The target is subunit C of the H(2):CoB-CoM heterodisulfide,ferredoxin reductase from Methanothermobacter marburgensis.

Target sequence: TLLQREENIIRKGNIDKEFSEKIKAAGGDSLEYCFQCGTCTGSCPSGRRTPYRVRQIIRKANVGLKDEIISDPTLWMCTTCYSCQERCPRKVKIVDVVKLARNEAAKAGFMAPAHKAVGSFVIKTGHGVPINDATMELRKAVGLGELPPTTHQFPEALEEVQKIIKATGFDQLIGYNWETGELE

The starting design is a 92-residue minibinder: PPRVLRGEEEDGEQRLTAYVILNPDGSLDLLVVDEHGDEEPWDPQIRFEDERDMEEFLRDLPPYERERHLRILERLADRSPRVRRIVERVRA

A model of the two together, with the target as the first chain:
């Protein structure tokens, strides 16, 4: 049976009409044209390896199931390859809708720990690649230095990146503590 | 016990299945599932306090989704005066 367990049944009060309107106003207006064919899910490489199902995200957005989207850890498994959007027969800008949903999730405090960790590396080093043994070995194998030639090696440039991060509020969004260097 | 109404509509490789659950307390659930070959089916099951609650939800759906929902619900209208009223009021 396709019927859901009692704890998974959505109540009308959990439907947020403003959420769908916010996505549409912010550039996701093509969301209305979806007819749930599933071509997007079938085209998605992330869905082959994870529980991420693009059609279901679009359905939740159309219905207004804000809490169901923003708390869904699979939201962060999209790799932004755009295959779903390019193949959509209704020309729904699917990746743009996913990005808008991610923005709402981040504002509500739902950001995957891995994405917060990348953000903290950008704050600390000026680039998004962790400095670790695996990265250093790869750089050696292709003839590069152990550390990327980025703001990490040029303190004045790093300070400028950090000023921009503070001015935009990105540090507050991911919960970066400038005194400890850790995520809260 | 709850009364479960089930309807199906096929169009090529797509299957649309609707469940309307008439709960003893007067509330009703709607589940409309889009099935697509290899994908494990999932769609939201929503409980409405009464007919007006469900009508408001249906009216707020985008036009293509609203029409798809109404068409499959019409297949259930002969089995429930409540479903018939909902469809008629939304289409009015």
């Amino acid at each position: 049976t396709l019927l859901q367990r009692e704890e998974n049944i959505i109540r009308k009060g959990n439907i947020d009409k403003e959420f769908s309107e916010k996505i549409k106003a912010a550039g996701g207006d093509s969301l209305e044209y979806c007819f749930q064919c599933g071509t997007c899910t079938g085209s998605c490489p992330s869905g082959r390896r994870t529980p991420y199902r693009v059609r279901q995200i679009i359905r939740k957005a159309n219905v207004g199931l804000k809490d169901e989207i923003i708390s869904d850890p699979t939201l962060w498994m999209c790799t932004t390859c755009y295959s779903c959007q390019e193949r959509c027969p209704r020309k729904v800008k699917i990746v743009d809708v996913v990005k808008l949903a991610r923005n709402e999730a981040a504002k509500a405090g739902f950001m995957a720990p891995a994405h917060k960790a990348v953000g903290s590396f950008v704050i600390k080093t000026g680039h998004g690649v962790p400095i670790n043994d695996a990265t250093m070995e790869l750089r050696k194998a292709v003839g590069l230095g152990e550390l990327p030639p980025t703001t990490h090696q040029f303190p004045e440039a790093l300070e400028e990146v950090q000023k921009i991060i503070k001015a935009t509020g990105f540090d507050q969004l991911i919960g970066y503590n400038w005194e400890t260097g850790e995520l809260e | 016990p709850p009364r479960v109404l089930r309807g199906e509509e096929e169009d090529g490789e797509q299957r649309l299945t609707a469940y309307v659950i008439l709960n003893p307390d007067g509330s009703l659930d709607l589940l409309v599932v889009d099935e697509h070959g290899d994908e494990e089916p999932w769609d939201p099951q929503i409980r409405f306090e009464d007919e007006r609650d469900m009508e408001e939800f249906l009216r707020d759906l985008p036009p293509y989704e609203r029409e798809r929902h109404l068409r499959i619900l019409e297949r259930l209208a002969d089995r429930s005066p409540r479903v018939r009223r909902i469809v008629e009021r939304v289409r009015a």

The site on the target includes an extended stretch from I9 to K12, a hydrophobic patch formed by I10, I15, V63 and L65, and a basic surface around R53, R55, R59 and K60. The binder's fourth strand pairs with the backbone of the extended stretch. Structures and binding outcomes alike are in silico predictions from a model of the interface, not measurements.

The first candidate combines W42->L and I46->A in that strand. W42 rests against target Q56 and K60, and I46 against target I10 and I15. Checked in silico, the pair looks like a downgrade, so the starting design remains the current lead. The binder shifts, L42 meets target Q36, and A46 reaches only I10. Alanine may be too small to cover the hydrophobic patch.

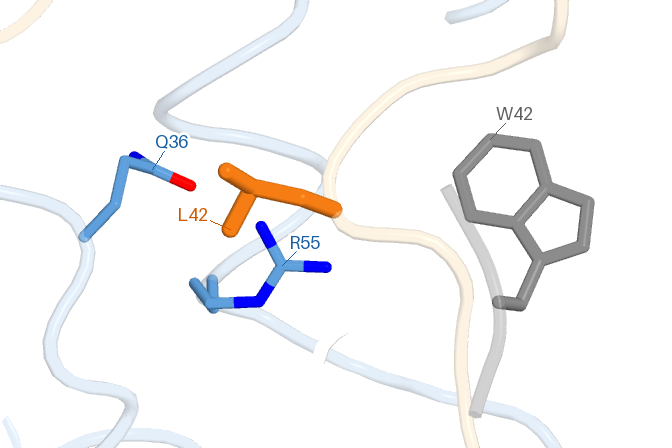
W42->L near target Q36 and R55, with the old binder laid onto the new pose, the old side chain gray, the new one orange and target residues blue. These views use one predicted model apiece and draw its polar contacts as dashes; some don't hold up in repeat predictions, and the text doesn't count them.

The next candidate takes W42->L alone, again removing the ring from target Q56 and K60. The binder is now predicted to bind more readily, and this becomes the current lead. L42 keeps the backbone hydrogen bond to target R55, binder P41 adds another, and binder P44 reaches target I10. The smaller side chain may let the strand settle differently. The comparison points to I46->A as the cause of the earlier loss.

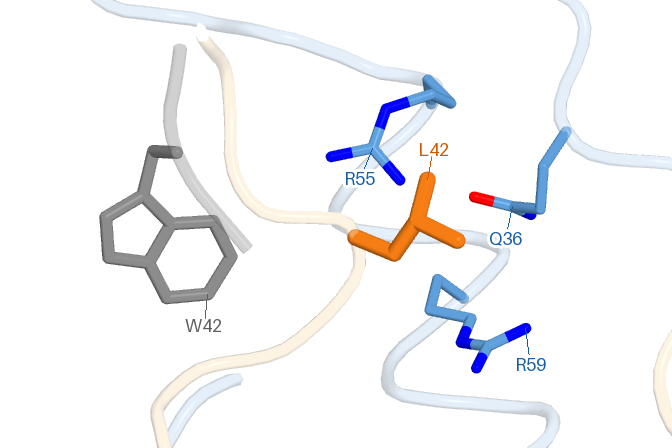
W42->L with target Q36, R55 and R59, the old binder overlaid on the new pose.

D29->N removes a charge from a third-strand residue that only grazes target I9. Per the model, it probably impairs recognition, and it is dropped. N29 is just as peripheral, and although contacts change elsewhere, nothing local explains the result.

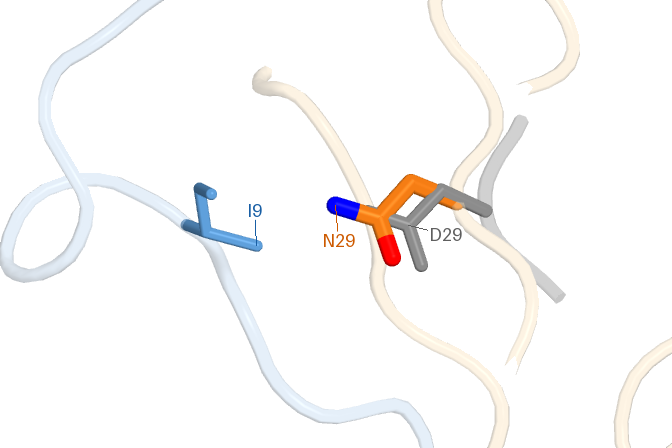
D29->N beside target I9.

P41->Q and L42->D change the entry to the fourth strand, where both old residues hydrogen-bond to target R55 through their backbones. In silico, this looks like a large downgrade, and neither is kept. The binder moves, Q41 lies against target P51 and R53, and D42 makes almost no contact. Losing both bonds to R55 may matter, but the two mutations cannot be separated.

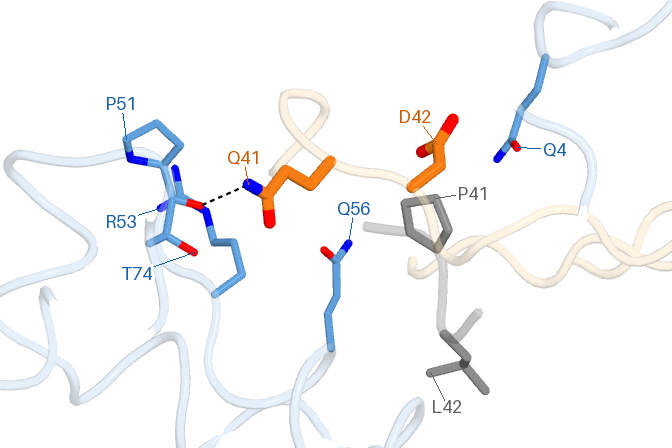
P41->Q and L42->D with target Q4, P51, R53, Q56 and T74, the old binder overlaid on the new pose.

I46->Y replaces a side chain that touches target K12 in the current lead. The binder is expected to bind less readily, so isoleucine stays. Y46 contacts target I10 instead, and neighboring binder Q45 loses a backbone hydrogen bond to target Q4. Together with the alanine result, this suggests a position suited to a medium-sized, branched side chain.

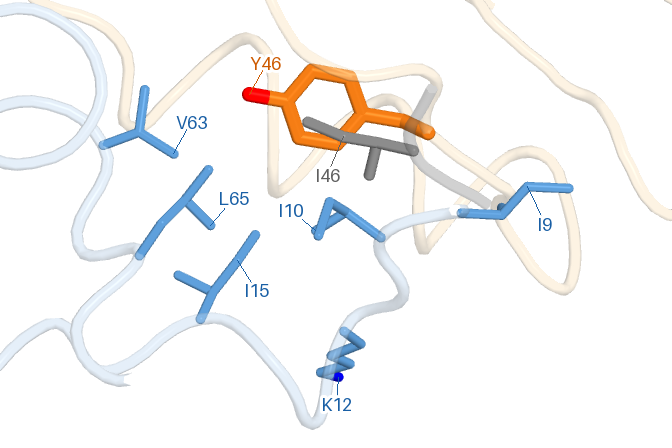
I46->Y among target I9, I10, K12, I15, V63 and L65.

Q45->D and R47->D alter the paired strand itself. Q45 contacts target Q4 and I9 and pairs with I10. R47 pairs with target I10 and K12, lies across I9 and R11, and forms a salt bridge with E6. Per the model, the combination probably impairs recognition severely, and it is dropped. No reliable pose emerges, so there are no new contacts to read. Aspartate favors strands poorly, and two close together might disrupt the pairing.

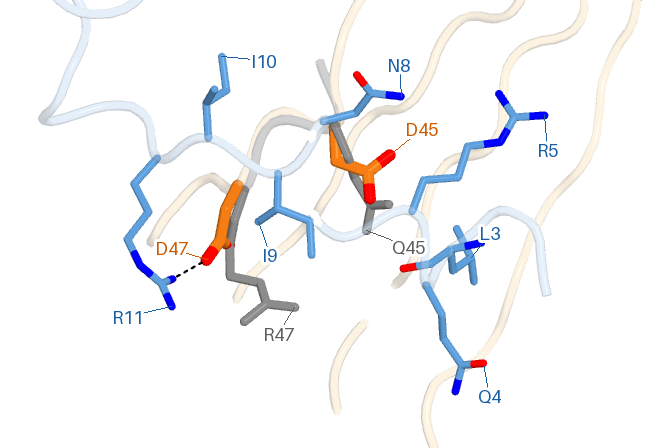
Q45->D and R47->D with target L3, Q4, R5 and N8 through R11.

R47->W puts a bulky ring in place of the same arginine, next to target E6, I9 and R11. The computed result looks like a large downgrade, and the current lead stands. W47 retains the backbone pairing and touches R11 but loses E6 and I9, while binder P41 and L42 lose their bonds to target R55. The ring's bulk may disturb how the whole strand sits.

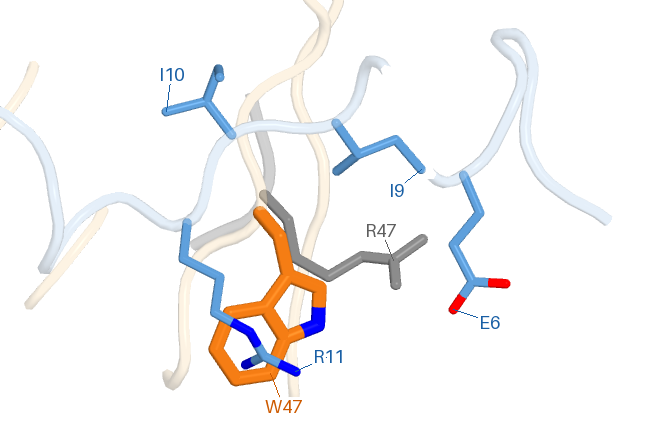
R47->W near target E6, I9, I10 and R11.

P44->F replaces a fourth-strand proline that touches target I10 and L65. The binder is predicted to bind slightly more readily, and the mutation joins W42->L in the current lead. F44 lies against target V63 and L65, and binder D34 gains salt bridges to R55 and R59, although the backbone bonds from binder P41 and L42 to R55 disappear. The ring plausibly covers the hydrophobic patch better, with the lost bonds perhaps limiting the gain.

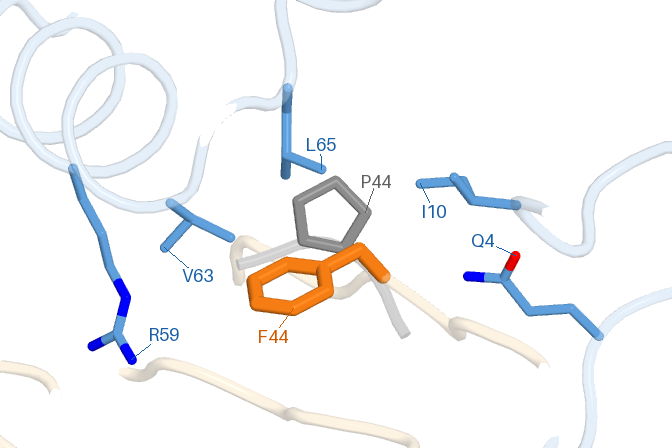
P44->F with target Q4, I10, R59, V63 and L65.

Q45->E adds a charge where glutamine touches target Q4 and I9 and hydrogen-bonds to the Q4 backbone. Per the model, recognition probably stays intact, and the current lead is unchanged. E45 loses Q4 but keeps the I9 contact and the pairing with I10, which suggests that the bond to Q4 is dispensable.

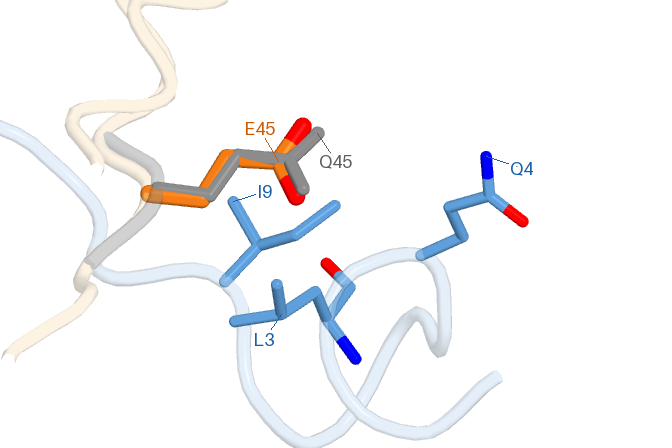
Q45->E beside target L3, Q4 and I9.

R47->D, now alone, reverses the charge of the arginine that bridges to target E6, touches I9 and sits near the likewise positive R11. In silico it looks like a wash, and it is not carried forward. D47 keeps the backbone pairing and trades E6 and I9 for a salt bridge with R11, possibly an even exchange. This aspartate alone seems unlikely to explain the double mutant's result, though the surrounding design has since changed.

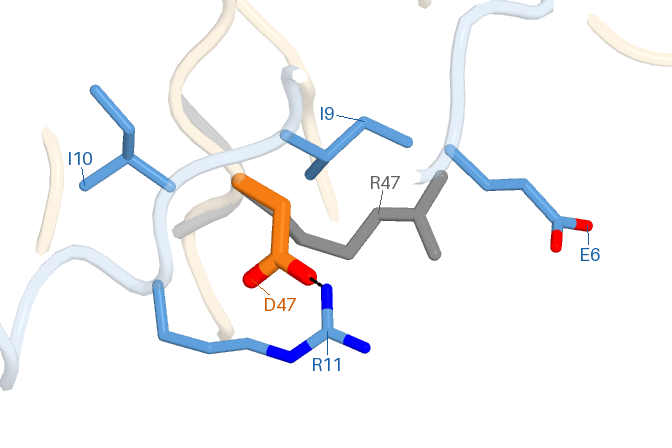
R47->D near target E6, I9, I10 and R11.

The next candidate pairs Q14->N in the second strand with the reversion L42->W. Q14 only brushes target Q36 and R55, while L42 now contacts target Q56, R59 and K60. The binder is predicted to bind more readily, and both mutations enter the current lead. N14 hydrogen-bonds to target R59, and W42 keeps leucine's contacts while adding L65. Leucine fared better earlier, so tryptophan may suit the site differently beside binder F44, or N14 may supply the gain. Neither is tested alone in this design.

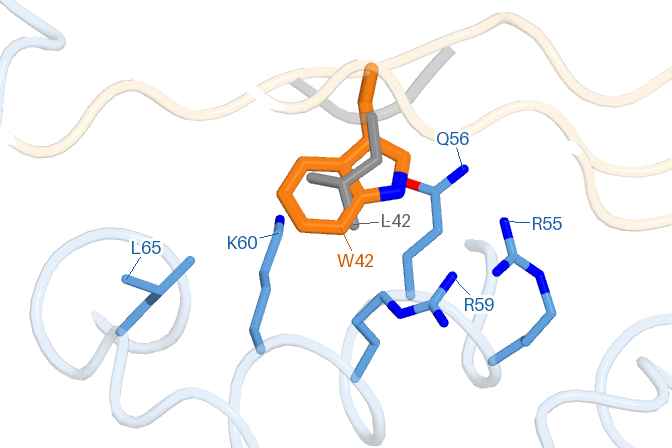
L42->W among target R55, Q56, R59, K60 and L65.

D34->W and I46->W introduce two large rings. D34, in the third strand, forms salt bridges with target R55 and R59, and I46 touches target I10. Checked in silico, the pair looks like a large downgrade and is discarded. W34 lies against target R59 and V63, and W46 spans the hydrophobic patch, but the salt bridges and the bond from binder N14 to R59 are gone. Lost charge pairing, excess bulk at position 46, or both may outweigh the added packing.

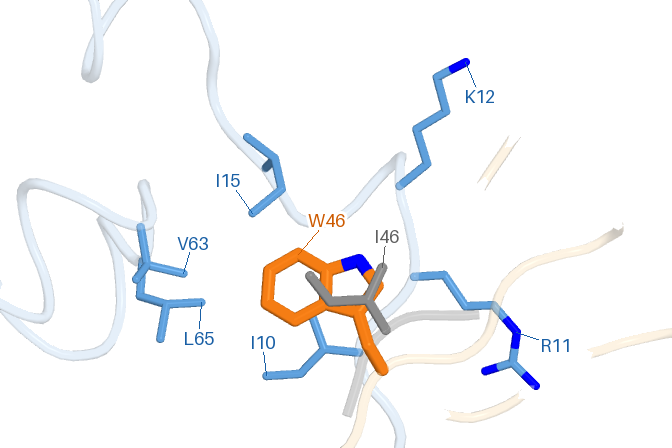
I46->W with target I10, R11, K12, I15, V63 and L65.

R47->Q neutralizes the residue lying over target I9 and R11. The binder is expected to bind about as before, so arginine remains. Q47 hydrogen-bonds to R11 and preserves the pairing with I10 and K12. As with aspartate, charge here seems to matter little.

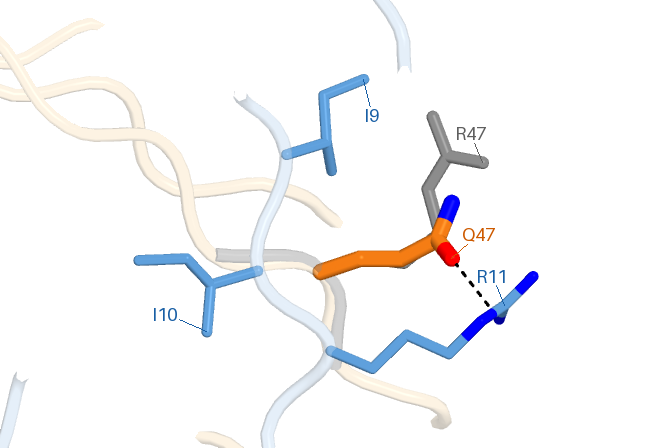
R47->Q beside target I9, I10 and R11.

N14->Y and H36->Y come together. N14 hydrogen-bonds to target R59, while H36, in the third strand, bonds to the backbone of target Q36 and C37 and touches R55. Per the model, recognition is probably unchanged, and neither is adopted. Y14 still bonds to R59, and Y36 keeps C37 and R55 while trading the Q36 bond for contact with G38. The tyrosines appear to do much the same jobs.

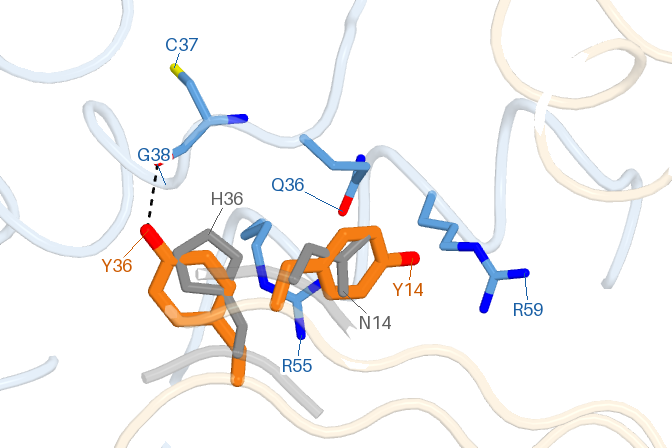
H36->Y and N14->Y with target Q36, C37, G38, R55 and R59.

F48->Y adds a hydroxyl to a fourth-strand ring resting on target K12. In silico this looks like a wash, and phenylalanine stays. Y48 makes the same contact, and its hydroxyl apparently finds no partner on the target.

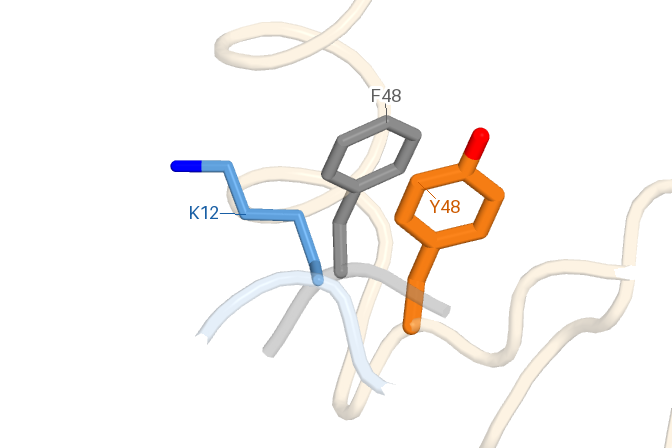
F48->Y against target K12.

The best design overall carries Q14->N and P44->F, with the original W42 restored, and is predicted to bind far better than the start.

Final sequence: PPRVLRGEEEDGENRLTAYVILNPDGSLDLLVVDEHGDEEPWDFQIRFEDERDMEEFLRDLPPYERERHLRILERLADRSPRVRRIVERVRA

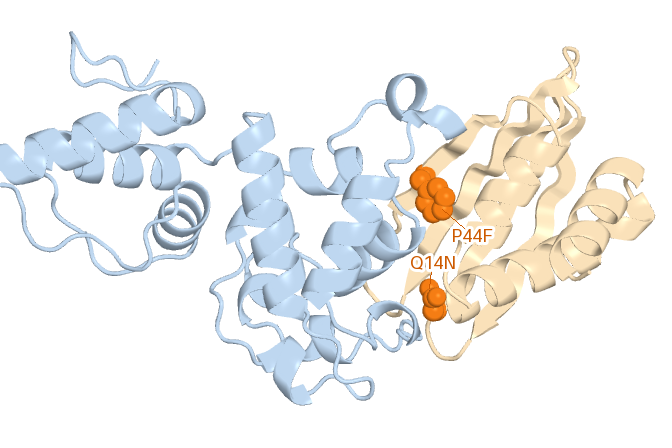
The final complex, with the target pale blue, the binder pale orange and side chains that differ from the start as orange spheres.

The predictions favor a binder strand that pairs with target I10 and K12 through the backbone of positions 45 and 47. In single mutations, position 45 accepts glutamate for glutamine, and 47 accepts aspartate or glutamine for arginine. The hydrophobic patch is best served by isoleucine at 46 and, by a slight margin, phenylalanine at 44. Position 42 suits leucine or tryptophan depending on context, and 48 takes phenylalanine or tyrosine.

Facing target R55 and R59, the favored design keeps acidic D34, E39 and E65, the latter two never varied, along with hydrogen-bonding side chains at 14 and 36. The predictions argue against alanine or tyrosine at 46, tryptophan at 47 and asparagine at 29. They also disfavor three combinations: aspartates at 45 and 47, glutamine at 41 with aspartate at 42, and tryptophans at 34 and 46.